A minibinder against a bacterial lipoyl-binding domain

The target was a bacterial lipoyl-binding domain-containing protein, represented by a sequence that may be a single domain of it. The site spanned several of its β-strands and the adjoining loops, where nonpolar side chains lay among acidic ones.

Target sequence: MPSLGETVDEGKVVKWLKKVGDEIKEGDILCEVETDKTAAEIPSTVNGKLTEIIAQEGDTIPVGGKIATVE

Starting binder, 94 residues: PENIDEAIDALIENGDKEAFTFILVPLAKNAIEAVKETGDYSSETISEVVKKEFKEVAEILAEKAGEEKAEKIAEKLATQVYLTVMIQLNISNS

Modelled complex:
């Protein structure tokens, strides 16, 4: 899987598809992100309620940077 | 798809988007837990964990679709698993 070694450490949030207060199920697309090489829709791996969005649309997300809270 | 084998078949046959997500989510969940167990959230560690988690699916793809087609599918899927893990690790829950 050589493409993984070329993946950048960060992405940019293009669009949030959920808003604070929404119930989230596994598989729901949370947001669209963009990197140097590709764009991706990010499905949730958890169930819960989206209680906070920290990384706004247009923000860059570094590795280790908190972007949202699901409870 | 009702299970992972059916999802892989559908992905190979017609590139079904729901099948893609069905495969992606469990792999990402497993990778997230494995990364958390290491305590190392670097992109290098995430990539290494995703490669390990993806190995079995990659073997099934190669068996079912042949080496060339399986490689193209696996590359796309692994990239999306990596990105999902990277983003989901930064979503805090209780």
């Amino acid at each position: 899987m050589p493409s993984l070694g070329e993946t950048v450490d960060e992405g940019k949030v293009v669009k949030w598809l959920k808003k604070v207060g929404d119930e989230i199920k596994e598989g729901d697309i949370l947001c669209e992100v963009e990197t140097d090489k590709t764009a991706a829709e990010i499905p949730s791996t958890v169930n819960g309620k989206l209680t906070e969005i920290i990384a706004q649309e247009g923000d860059t997300i570094p590795v280790g940077g908190k972007i949202a809270t699901v409870e | 798809p009702e299970n992972i084998d059916e999802a892989i078949d559908a992905l190979i046959e017609n590139g079904d988007k729901e099948a893609f997500t069905f495969i992606l989510v469990p792999l990402a969940k497993n990778a997230i837990e494995a990364v958390k167990e290491t305590g190392d959230y670097s992109s290098e560690t995430i990539s290494e964990v995703v490669k390990k988690e993806f190995k079995e699916v990659a073997e099934i793809l190669a068996e079912k679709a042949g080496e060339e087609k399986a490689e193209k599918i696996a590359e796309k899927l692994a990239t999306q698993v990596y990105l999902t893990v990277m983003i989901q690790l930064n979503i805090s829950n209780s």

The binder's second helix lay against target P43 and T45, with salt bridges to target E26 and E41. Its third helix met the target's N-terminal loop, its fourth crossed target V33, I42 and I61, and a short strand paired with the backbone of target A68 and V70. All structures and outcomes described here were computed, and none was measured.

The first variant combined S47A/S92N. Binder S47, in the third helix, grazed target L4, while S92, in the strand, lay against target K66 and made the backbone pairing. The pair was predicted to leave the interaction essentially unchanged, and the starting design remained the running best. A47 also brushed target T7 and N92 reached target T69, additions that apparently counted for little in this setting.

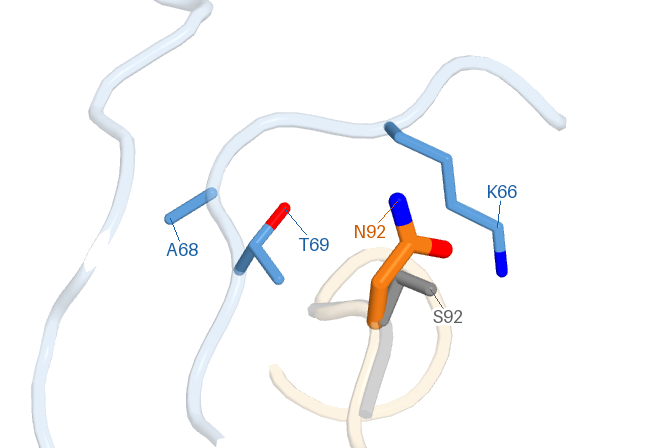
S92N beside target K66, A68 and T69, with the old side chain gray, the new one orange and target residues blue. Each close-up shows one of several predicted models, with close polar atoms joined by dashes; the text goes by what most predictions agree on, which may be fewer bonds.

Q80H replaced a glutamine in the fourth helix that rested on target A40. The model suggested higher affinity than before, and this variant became the running best. H80 rested on the same alanine, while binder Y82 lost its contact with target T7. A flat, less flexible ring may cover the small alanine more effectively, but the contacts alone did not explain the gain.

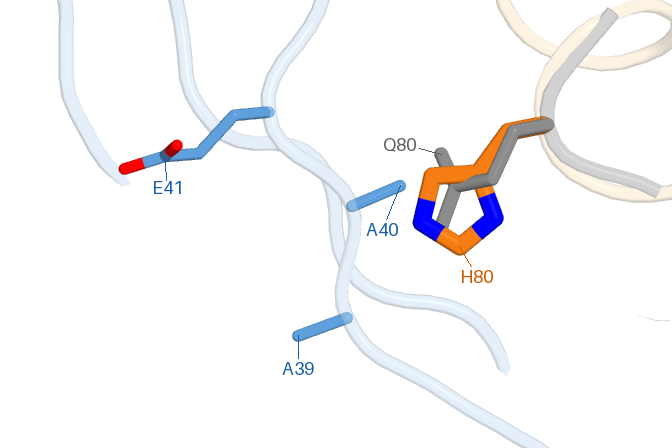
Q80H beside target A39, A40 and E41.

N3S altered a binder loop residue that had no lasting contact with the target. The computed outcome was no real change in binding, and the substitution was set aside. Serine likewise made no contact, and a hydrogen bond from binder S94 to target E71 disappeared at no evident cost.

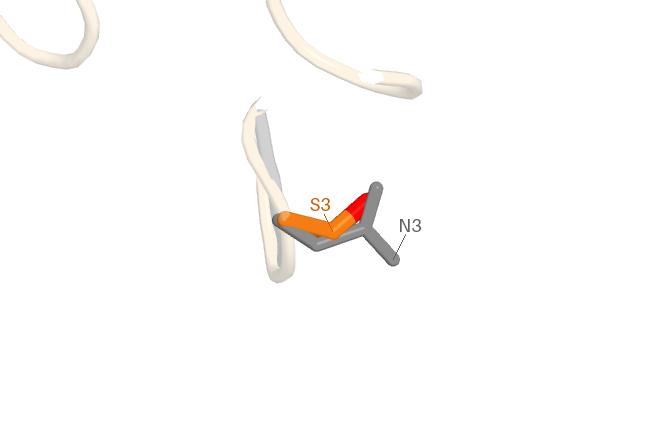
N3S, with no target residue near enough to be drawn.

T84W/I91W changed binder T84, which sat against target I42 and P43, and the strand residue I91, which lay on target I67, A68 and V70. Were the binder to take on both, the expected result would be a large loss of binding, so neither was kept. The model could no longer place the binder reliably. Tryptophan was probably too bulky at one or both positions, although their effects could not be separated.

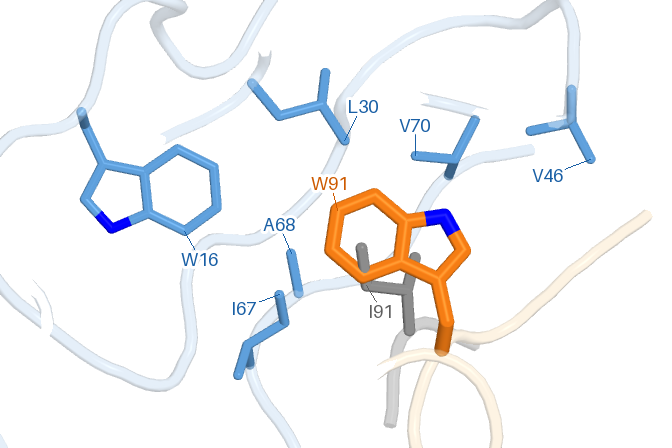
I91W among target W16, L30, V46, I67, A68 and V70.

L83M replaced a fourth-helix leucine in light contact with target T35, T38, A40 and I42. In predicted binding, the variant roughly matched the running best and was not adopted. Methionine settled more closely on target T38 and A40, and binder Y82 regained target T7. The cost of ordering a more flexible side chain may have offset the closer fit.

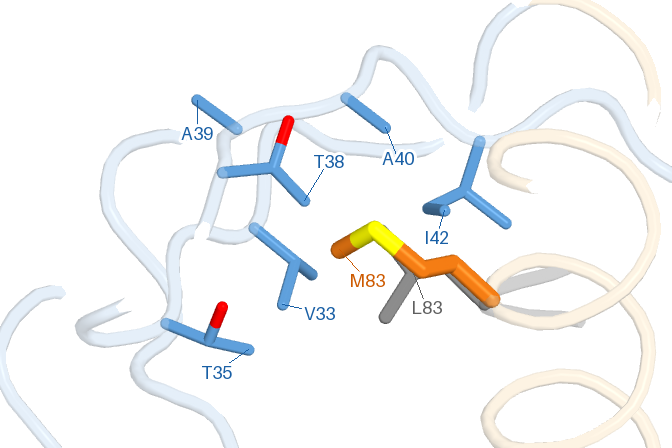
L83M near target T35, T38, A40 and I42.

L24W/Y82P changed binder L24, which met target P43 from the second helix, and Y82, which met target V8 from the fourth. The pair greatly weakened the modelled interaction and was discarded. W24 still lay on target P43, but P82 only skimmed target E6 and V8. Contacts with target P2 and E71 were lost, although others formed. Proline lacks the amide hydrogen that a helix needs and may have distorted this one, but the tryptophan could also have contributed.

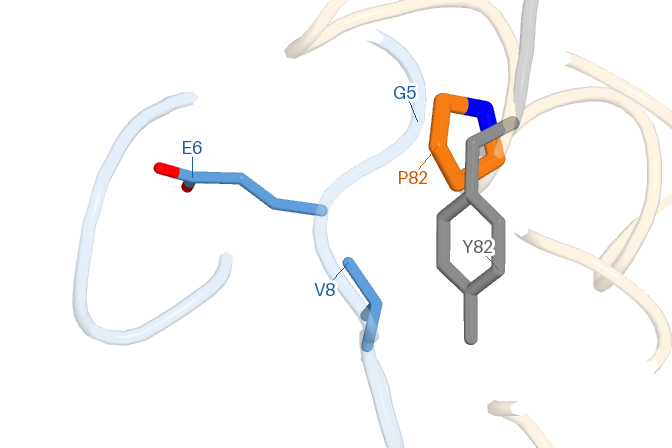
Y82P near target G5, E6 and V8.

M86L exchanged a fourth-helix methionine that lay at the fringe of target D9 and G11. The model left affinity about where it was, and methionine stayed. Leucine made only a glancing contact with target V8, and contacts elsewhere with target P2 and E71 lapsed. Neither side chain seemed engaged enough to matter much.

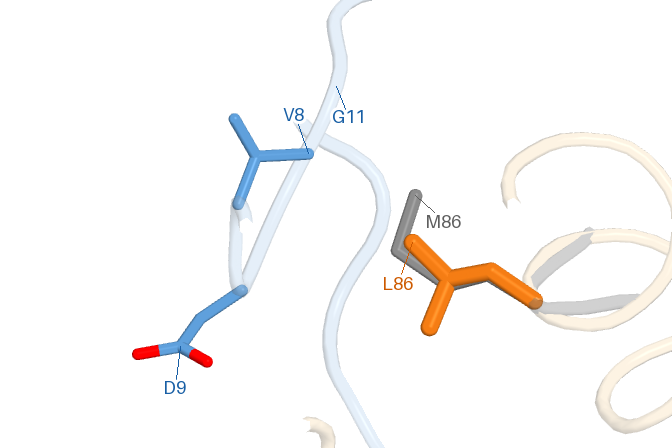
M86L near target V8, D9 and G11.

L24M/T84F altered two binder residues that converged on target P43, with T84 also touching target I42. The predicted outcome was a large loss of binding, and the running best stood. No dependable bound arrangement emerged. Both variants with an aromatic residue at binder position 84 had now behaved this way, which suggested limited room there, though neither tested that substitution alone.

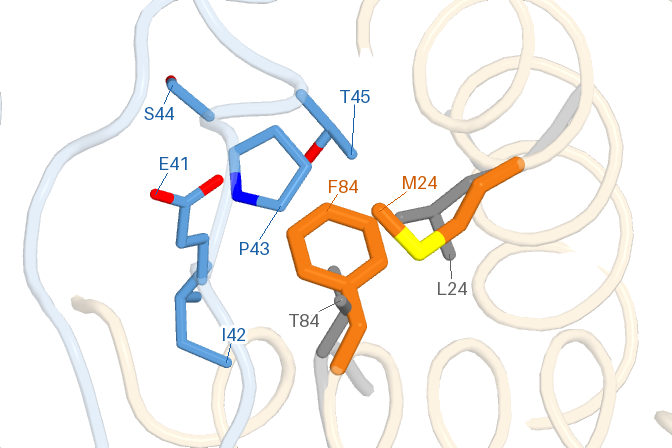
L24M/T84F beside target I42, P43 and their neighbours.

S47A/N90Q revisited binder S47, still grazing target L4, and changed N90 at the end of the fourth helix. That asparagine lay against target G65 and I67 and hydrogen-bonded to the backbone of target P62 and I67. With both substitutions in place, binding was expected to improve, and the variant became the running best. Q90 kept those contacts, added a hydrogen bond to the backbone of target G65 and reached target G64. A47 brushed target L4 and T7, while the bond from binder S94 to target E71 was lost. Glutamine's extra methylene plausibly brought its amide closer to the target loop, but the gain could be assigned only to the pair.

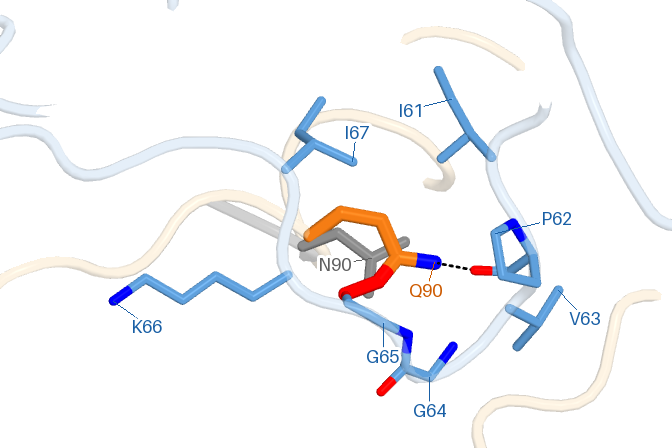
N90Q beside target P62, G64, G65 and I67.

Q88N shortened a fourth-helix glutamine that lay on target S44 and T45 and hydrogen-bonded to target T45 and the backbone of target P43. The variant stood about level with the running best in computed binding and was not carried forward. Asparagine kept those bonds and added one to the backbone of target T45, but no longer rested on target S44. Contacts from binder K51 to target M1 and from binder I91 to target A68 also lapsed, so gains and losses may have cancelled.

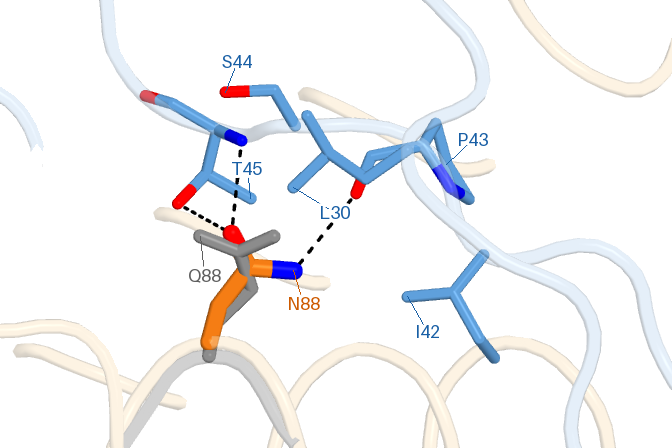
Q88N beside target P43, S44 and T45.

K29H/H80Q replaced binder K29, which lay on target E26 and T45 from the second helix and formed a salt bridge with the former, and restored glutamine over target A40. The pair weakened the predicted interaction and was dropped. H29 lost the salt bridge and scarcely reached target T45, while Q80 still met target A40. Histidine is shorter than lysine and mostly uncharged, so it probably suited the glutamate less well. However, H80Q also reversed an earlier gain, leaving the salt bridge's share uncertain.

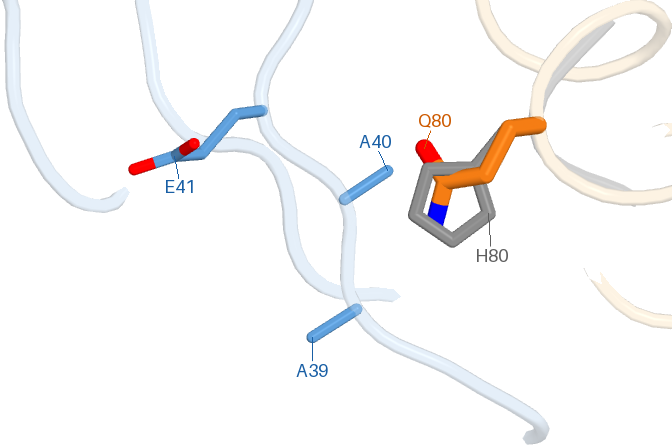
H80Q beside target A39, A40 and E41.

I87K/Q90V changed binder I87, seated on target V33, I42 and I61, and Q90, bonded to the backbone of target P62, G65 and I67. The model suggested lower affinity than before, and neither substitution was retained. K87 lay among target G11, V33, I61 and I67. V90 now paired with the backbone of target A68 and V70, while binder Q88 lost its bond to target P43 and paired with target G65. This end of the binder appeared to have slipped in register. A charge in the nonpolar patch, the loss of the glutamine amide, or both could have been responsible.

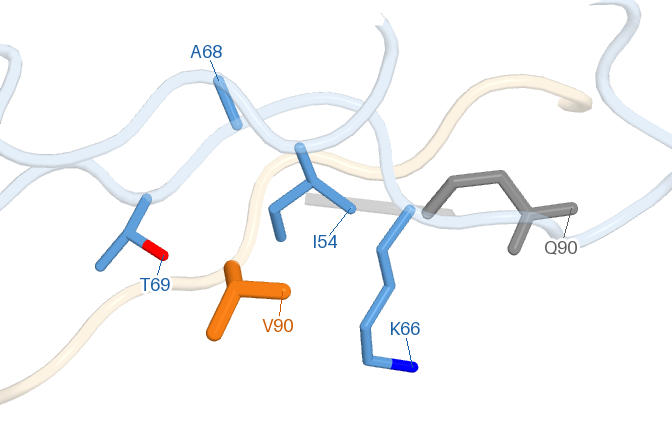
Q90V near target I54, K66, A68 and T69, with the old binder superposed on the new pose.

E44D shortened a third-helix glutamate that had no persistent partner on the target. The outcome was no appreciable change in modelled binding, and glutamate was kept. Aspartate made only faint contact with target T7, consistent with a peripheral position where either acid would serve.

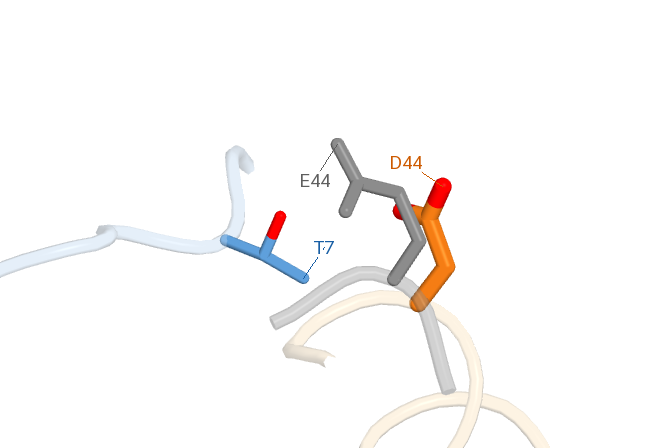
E44D near target T7.

K51R replaced a third-helix lysine that leaned on target M1. A binder carrying it was expected to bind about as well as before, so the running best was unchanged. Arginine leaned on the same methionine, and binder A78 took over from A74 against target P2. The two long, positive side chains seemed interchangeable here.

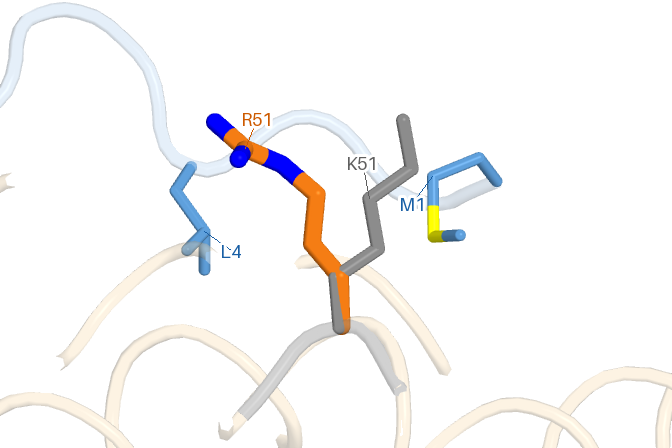
K51R beside target M1 and L4.

I87Y returned to the binder isoleucine on target V33, I42 and I61. In predicted binding, the variant fell short of the running best and was set aside. Tyrosine kept target V33 and I42, exchanged target I61 for I67 and hydrogen-bonded to the backbone of target K12, while contacts shifted elsewhere. Together with the lysine variant, this suggested that the patch preferred a compact, nonpolar side chain, and that a new hydrogen bond need not repay a poorer fit.

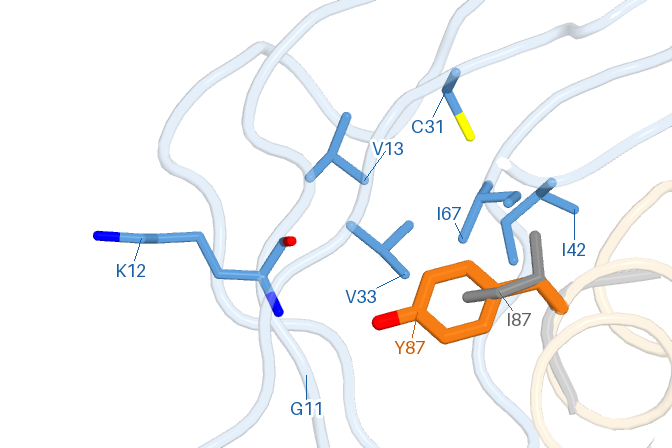
I87Y among target K12, V33, I42 and I67.

S92N was then made alone, at the strand serine that lay on target K66 and paired with target A68 and V70. It strengthened the predicted interaction and became the running best. Asparagine preserved those contacts and both touched and hydrogen-bonded to target T69. Binder L89 gained a backbone hydrogen bond to target K66, while I91 lost contact with target A68. The amide probably reinforced the strand pairing. The same substitution had formed no bond to target T69 in the first variant, before H80 and Q90 were present, so its value seemed to depend on its surroundings.

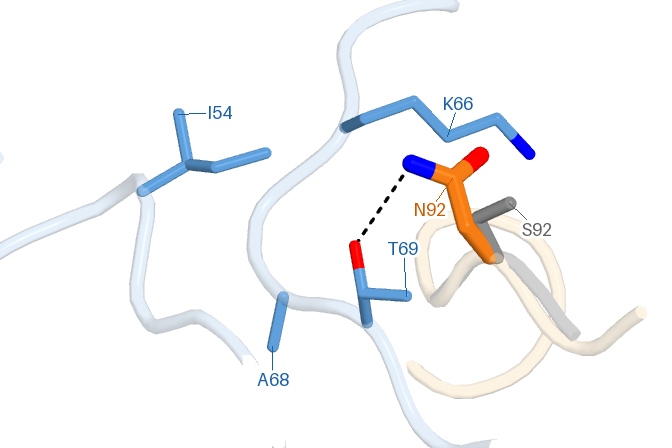
S92N beside target I54, K66, A68 and T69.

The best design overall carried S47A/Q80H/N90Q/S92N. It was predicted to bind far better than the starting design, with a confidently modelled interface.

Final sequence: PENIDEAIDALIENGDKEAFTFILVPLAKNAIEAVKETGDYSSETIAEVVKKEFKEVAEILAEKAGEEKAEKIAEKLATHVYLTVMIQLQINNS

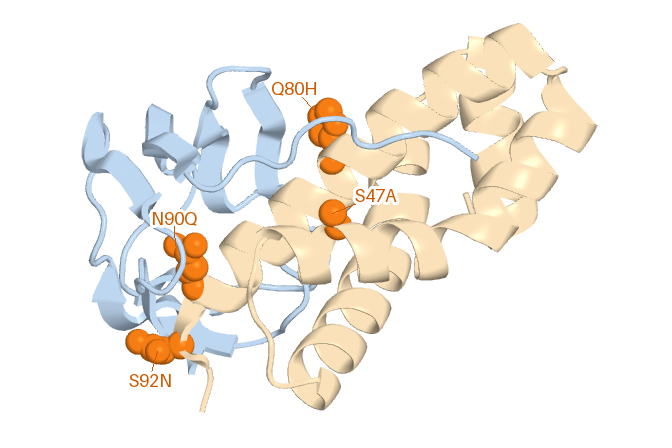
The final complex, with the target pale blue, the binder pale orange and side chains that differ from the start shown as orange spheres.

The predictions favored an interface carried by the binder's fourth helix and the strand after it. At its centre were compact side chains: I87 on target V33, I42 and I61, T84 on target I42 and P43, and I91 on target I67 and V70. Around them, the favored design had histidine at binder position 80 over target A40 and amides placed for hydrogen bonding: glutamine or asparagine at 88 for target P43 and T45, and asparagine at 92 for target T69. Glutamine at 90, adopted together with A47, lay along target G65 and I67, although its bonds to target P62 and G65 were absent from the final model. Binder K17 and K29 complemented target E41 and E26, while conservative substitutions at binder positions 3, 44, 51, 83 and 86 mattered little. The predictions disfavored tyrosine at 87. On the less certain evidence of paired substitutions, they also argued against a charge at 87, large aromatics at 24, 84 or 91, proline at 82, valine at 90 and removal of the lysine at 29.